The target was an SCP domain-containing protein from the fungus Fusarium oxysporum. Its binding site spanned strands, neighbouring helices and the loops around them, presenting a mixture of nonpolar, polar and charged side chains.

The target sequence was: MRFSSYIVSLMAAGAVAAPHNGNWQNGNKNSKVVTKFDSNFGPSYGLSTDQEKAIHLHNEARKAVGNDPLSWDDTLASGAQEWADHLASKGLLKHSQSDDGENLYMGTSDSPYSAAVKAFLAEDSQYNGEAISGSNYMSFGHYTQCVWKYTTKVGMGVSKDSSGTSWVVARYQKPGNIIGEKPY

The starting design, a 71-residue minibinder, was: MTKKQALKLLEKMIKGAKELDPDDPEASRIPATLTEIAKDMGVMEVLKGKPKTKEEHLELLEAVYEKVKSQ

Computed backbone of the complex, before any changes:
Amino acid sequence: MRFSSYIVSLMAAGAVAAPHNGNWQNGNKNSKVVTKFDSNFGPSYGLSTDQEKAIHLHNEARKAVGNDPLSWDDTLASGAQEWADHLASKGLLKHSQSDDGENLYMGTSDSPYSAAVKAFLAEDSQYNGEAISGSNYMSFGHYTQCVWKYTTKVGMGVSKDSSGTSWVVARYQKPGNIIGEKPY
Amino acid sequence: MTKKQALKLLEKMIKGAKELDPDDPEASRIPATLTEIAKDMGVMEVLKGKPKTKEEHLELLEAVYEKVKSQ
């Protein structure tokens, strides 16, 4: 029950262990989480076009490395939204104390969900197949979390501050970037 | 993004980095936003090296800021 402290010791607040939930938006039928969420009403209730683009970007990157797609998870998204609101109110880019994997972004795009994911995935150029360590995680950890083999769920939230800056939080379960392991 | 937008984002990033505890592993982590700014503003060469401390991280952020500002 206390494995989160082991994982977090080498990463900031975003490197945590305890998971929540699943929601899947692409056509991959092999995911258990996809079969849990009926396609009859998921897209019409859940996701904007930009959120769907964000999931698609994750899942194209995951496909490129041979990993299974992520499902969108509403509980992760709700927690991500609460943290995004906090970040926007404080004006600081700071990880939470959540047990989820967590990526943060701020920017000014009109498509903040997909802009954030593009920025996370851009770190792929820094990753050369290493196992995660405290000395290497900082250069590519946004990317490796996006494509992490054992992560099955993602949820995102966005809050825009009064200056027009969008604060984006993505949360992942299971958390990735485990010291000594590889994303694929 | 515009120069004005990039400088505003960098100011927020610098402020946030200054407030991080030096012992926090995130104090030396390059934010994804920083890489995007450097790419969009054509200053990727400033992102040389990997910061190992909060101070090196702040130096990198400020270097990007000054390079963008001088354009």
């Amino acid at each position: 029950m206390r494995f989160s402290s082991y994982i977090v010791s080498l990463m900031a607040a975003g490197a945590v262990a305890a998971p929540h939930n699943g929601n899947w938006q692409n056509g991959n039928k092999n995911s258990k989480v996809v079969t849990k969420f009926d396609s009859n009403f998921g897209p019409s209730y859940g996701l904007s076009t930009d959120q769907e683009k964000a999931i698609h970007l994750h899942n194209e990157a995951r496909k490129a490395v041979g990993n299974d797609p992520l499902s969108w998870d509403d509980t992760l998204a709700s927690g991500a939204q609460e943290w995004a609101d906090h970040l926007a109110s404080k004006g600081l880019l700071k990880h939470s104390q959540s047990d989820d994997g967590e990526n943060l972004y701020m920017g000014t795009s009109d498509s903040p969900y997909s802009a954030a994911v593009k920025a996370f995935l851009a770190e792929d150029s820094q990753y050369n197949g290493e196992a995660i360590s405290g000395s290497n995680y900082m250069s590519f950890g946004h990317y490796t979390q996006c494509v992490w083999k054992y992560t099955t769920k993602v949820g995102m939230g966005v809050s825009k501050d009064s200056s027009g800056t969008s604060w984006v939080v993505a949360r992942y379960q299971k958390p990735g970037n485990i010291i000594g392991e590889k994303p694929y | 993004m515009t120069k004005k937008q990039a400088l505003k984002l960098l100011e927020k990033m610098i402020k946030g980095a200054k407030e991080l505890d030096p012992d926090d592993p995130e104090a030396s982590r390059i934010p994804a936003t920083l890489t995007e700014i450097a790419k969009d503003m054509g200053v990727m060469e400033v992102l040389k090296g990997k910061p190992k401390t909060k101070e090196e991280h702040l130096e990198l952020l400020e270097a990007v800021y000054e390079k963008v500002k001088s354009q």

All structures and effects on binding described here were computed, not measured in a laboratory. Each candidate was made from, and compared with, the best design so far, called the reference.

The first candidate changed S to L at position 28, a binder loop site where serine only grazed target M138. The change was predicted to make the binder engage the target better. Leucine rested against M138, and binder R29 gained contact with target H95. The larger nonpolar side chain probably suited the methionine, and this candidate became the reference.

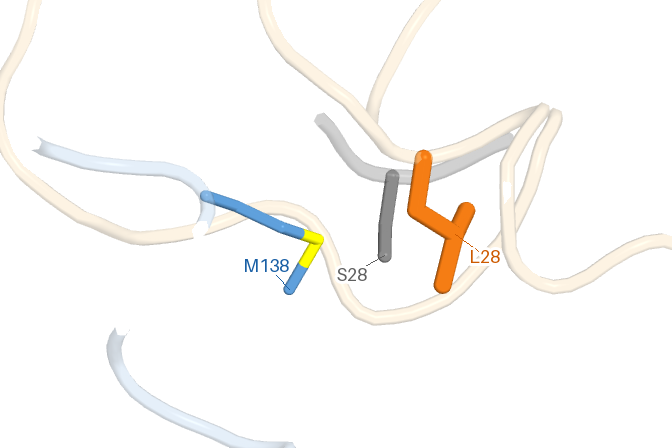
S to L at position 28 is shown beside target M138, with the old side chain gray, the new one orange and the target blue. Throughout, dashed lines are the polar contacts of just the one model drawn; only those that persist from model to model count as bonds in the text.

In the binder's first helix, L to K at position 9 replaced a leucine that lay against target G107 and T108. This pushed predicted binding sharply downward. The candidate could not be placed reliably on the target, but a charged, flexible lysine was plausibly a poor substitute for close nonpolar contact.

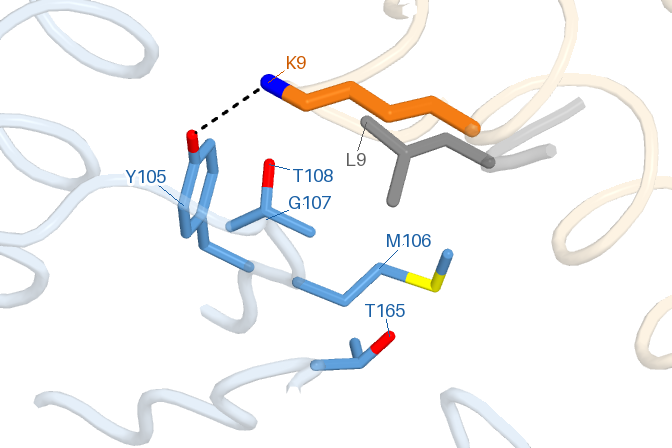
L to K at position 9 is shown with target Y105, M106, G107, T108 and T165.

The change of E to W at position 26 altered a loop residue that leaned on target H95. The resulting binder was expected to stick far less well than the reference. No dependable arrangement of the complex emerged, perhaps because the loop could not accommodate a bulky ring beside the target.

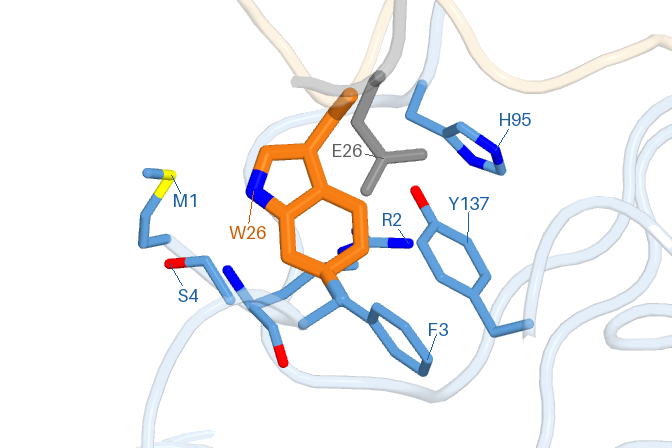
E to W at position 26 is shown with target M1 to S4, H95 and Y137.

Further along the loop, R to D at position 29 reversed the charge of a residue that hydrogen-bonded to target H95 and H142 and also lay against H95. The modelled interaction benefited. Aspartate kept only a hydrogen bond to H95, so the contacts alone did not explain the gain, although a short acidic side chain may have fitted better near the histidines. This candidate became the reference.

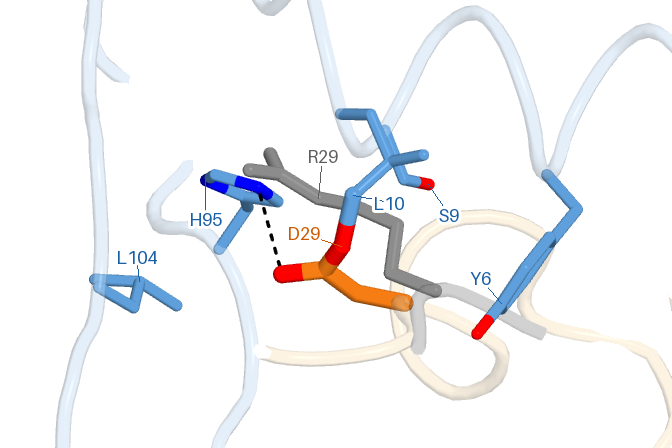
R to D at position 29 is shown with target Y6, S9, L10, H95 and L104, with the old binder laid onto the new pose.

In the second helix, T to W at position 33 replaced a threonine that nestled against target Y105 and M106 and hydrogen-bonded to the M106 backbone. Put simply, the binder was predicted to hold much less tightly. No trustworthy pose was found. Tryptophan lacks the threonine hydroxyl and was probably too large to sit so close to the target strand.

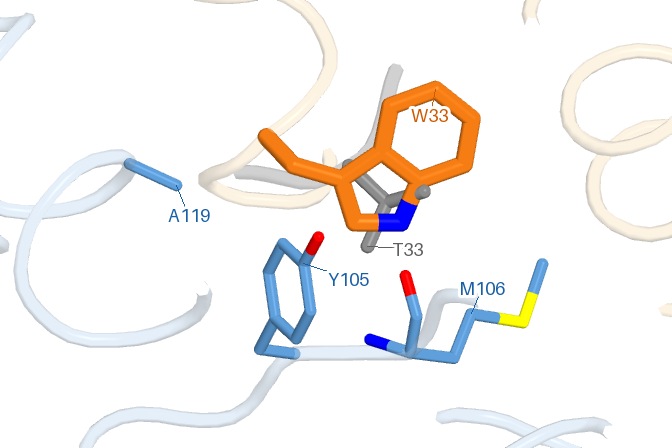
T to W at position 33 is shown with target Y105, M106 and A119.

The next candidate carried P to R at position 51, a loop site with no consistent target contact. The change yielded a looser binder in the prediction. Arginine only brushed target S135 and M138, while binder T35 gained contact with target A122 and E123 and binder T33 lost its packing against target M106. Removing the rigid proline may have disturbed the seating of the second helix.

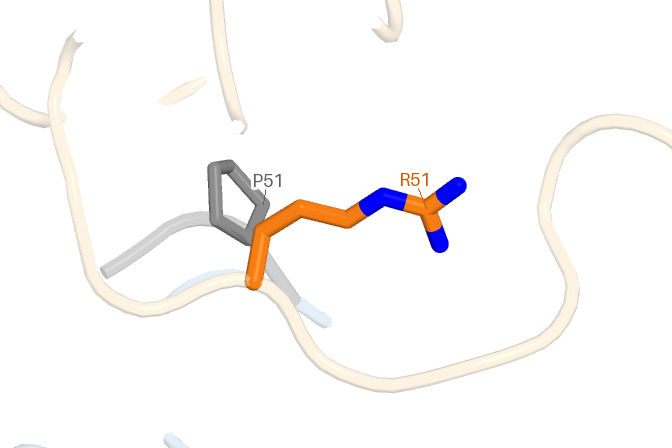
P to R at position 51 is shown with the old binder laid onto the new pose and no target residue near enough to draw.

The change of L to R at position 28 replaced the leucine introduced earlier, which in the current reference no longer touched the target consistently. It made the computed binding worse. Arginine made only glancing contact with target F3 and M138, although binder E26 gained contact with target K94 and a hydrogen bond to the target H95 backbone. Together with the serine comparison, this suggested a preference for a nonpolar side chain here.

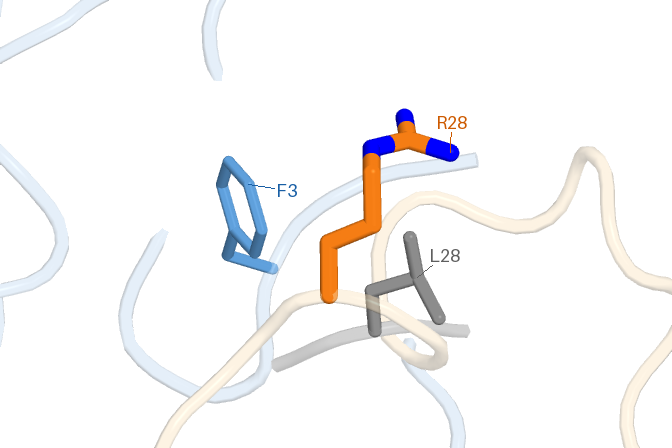
L to R at position 28 is shown with target F3, with the old binder laid onto the new pose.

With E to F at position 26, the glutamate resting on target H95 was again replaced. Predicted binding fell steeply. Phenylalanine lay against target R2 and H95, so a simple loss of contact was not the explanation. As with tryptophan, a rigid aromatic ring may have been ill suited to this loop.

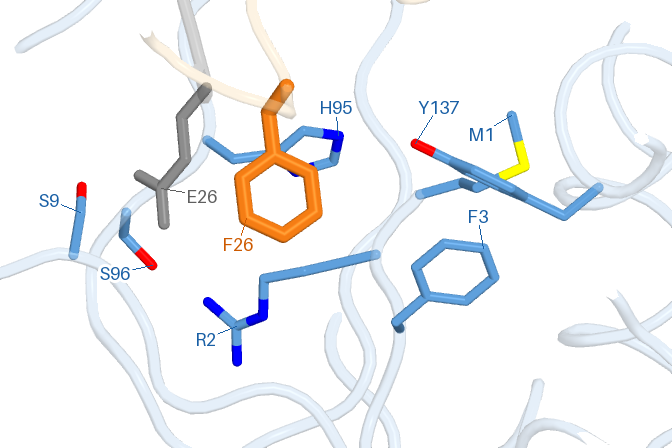
E to F at position 26 is shown with target residues including R2, F3, H95 and Y137.

Early in the second helix, P to K at position 31 replaced a proline that sat against target L93. The binder bearing this change was predicted to stick far better than the reference. Lysine formed a salt bridge with target E123, lay along target M138 and S139, and hydrogen-bonded to the S139 backbone.

The pose also shifted. Binder A27 met target K94, and the backbones of binder A27 and D29 hydrogen-bonded to those of target H95 and L93, respectively. Binder E26 and T33 lost their packing against target H95 and Y105. The gain probably reflected both the charge pairing and the reseated loop, and this candidate became the reference.

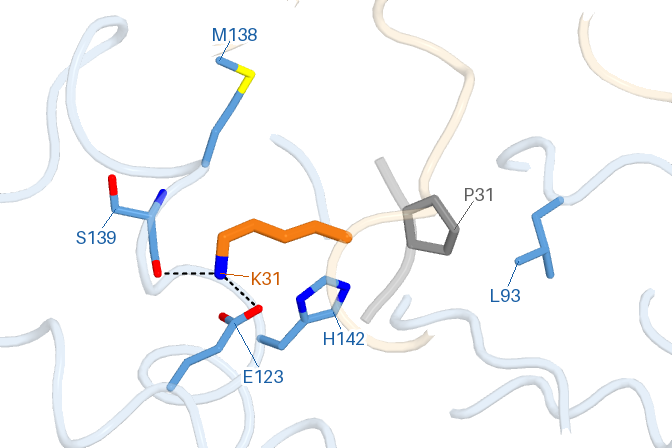
P to K at position 31 is shown with target L93, E123, M138, S139 and H142.

The change of L to I at position 20 concerned a loop residue that just reached target L92. The modelled interaction was essentially unaffected, and the change was not kept. Isoleucine settled against target L92 and K94, but this extra contact apparently added little.

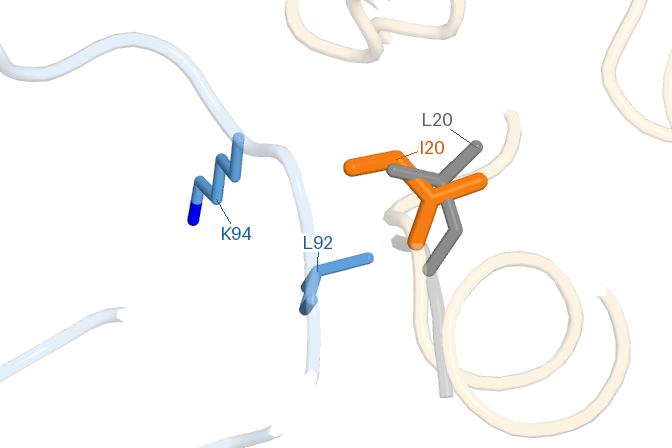
L to I at position 20 is shown with target L92 and K94.

Next came D to Y at position 29. Besides its backbone pairing with target L93, the aspartate now hydrogen-bonded to target H95, H142 and the backbone of L104, fitting closely against all three. With tyrosine, the binder was expected to hold far less tightly. Its placement became uncertain, plausibly because the ring could neither fit the space nor reproduce the carboxylate's hydrogen bonds.

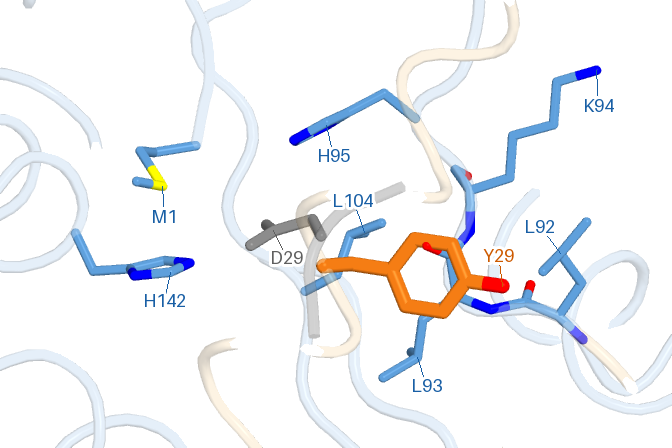
D to Y at position 29 is shown with target residues including L93, H95, L104 and H142, with the candidate laid onto the earlier pose.

In the first helix, Q to N at position 5 shortened a side chain that skimmed target T108. This yielded a binder predicted to be about equivalent to the reference, which was retained. Asparagine sat more firmly against T108, but the two amides seemed largely interchangeable.

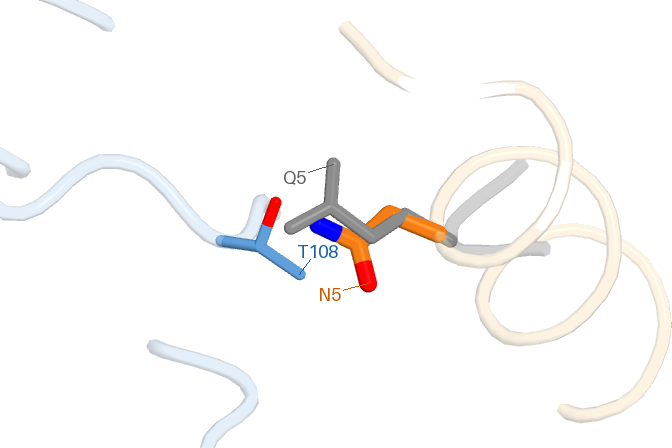
Q to N at position 5 is shown with target T108.

The change of K to D at position 31 reversed the charge of the residue that paired with target E123 and contacted M138 and S139. It made predicted binding worse. Aspartate scarcely reached target E123, M138 and H142, and the pose shifted. Binder L9 gained contact with target M106, while binder K50 lost its hydrogen bonds to target S139 and the S135 backbone. The result supported a role for lysine's reach and positive charge beyond the mere removal of proline.

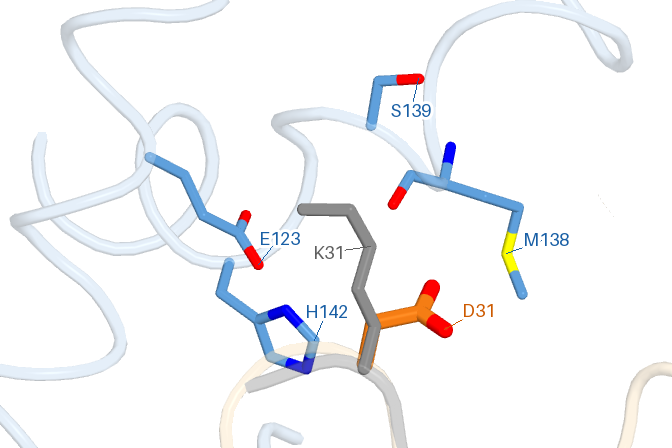
K to D at position 31 is shown with target E123, M138, S139 and H142.

Another candidate carried K to N at position 12, where lysine formed a salt bridge with target D161, hydrogen-bonded to target S163 and lay across target M106 and T165. The change drove computed binding far downward. Asparagine made only faint contact with target G91, M106, S163 and T165. Being short and neutral, it presumably replaced neither the charged tip nor the nonpolar stem of lysine.

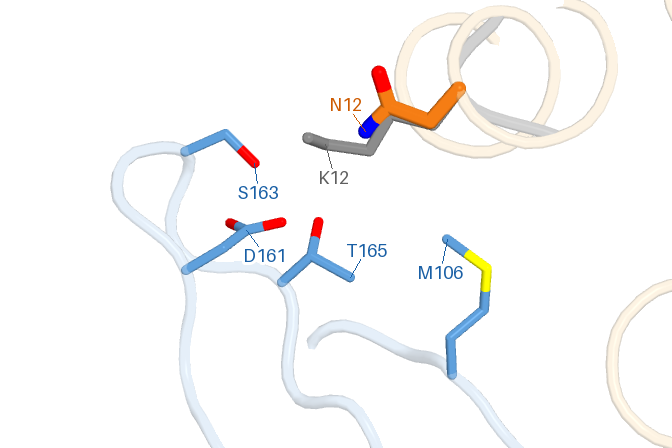
K to N at position 12 is shown with target M106, D161, S163 and T165.

The change of E to M at position 26 replaced a glutamate that by now only grazed target H95 and Y137. This binder was predicted to stick about as well as the reference and was not carried forward. Methionine rested against target M138. Its flexibility may have been tolerated where aromatic rings were not, although those had been tried before the pose shifted.

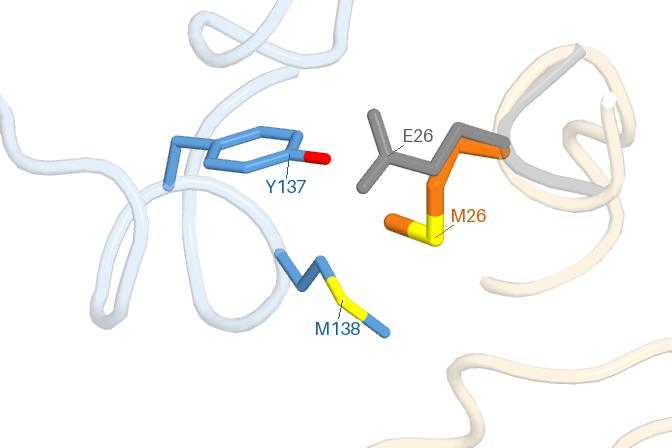
E to M at position 26 is shown with target Y137 and M138.

The best design overall combined S to L at position 28, R to D at position 29 and P to K at position 31. It was predicted to bind far better than the starting design, with a confidently modelled interface.

Its sequence was: MTKKQALKLLEKMIKGAKELDPDDPEALDIKATLTEIAKDMGVMEVLKGKPKTKEEHLELLEAVYEKVKSQ

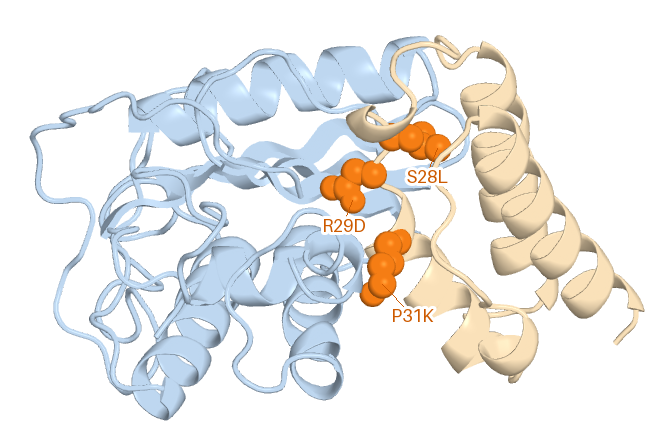
The whole final complex is shown with the target pale blue, the binder pale orange and the side chains that differ from the start as orange spheres.

Taken together, the predictions favored a binder with lysines at positions 12 and 31, reaching target D161 and E123, and a compact aspartate at position 29, hydrogen-bonded among target H95, L104 and H142. They also favored leucine at position 9 against target G107 and T108, a small threonine at position 33 beside target M106, and leucine at position 28, despite its lack of a lasting contact. Other modelled contacts were never varied: binder M13, I30 and A32 supplied nonpolar surface, the binder A27 backbone paired with target H95, and binder E36 and K50 hydrogen-bonded to target Y105 and S139, respectively. The predictions disfavored aromatic bulk at positions 26, 29 and 33, positive charge at positions 9, 28 and 51, and short neutral or acidic replacements for the salt-bridging lysines.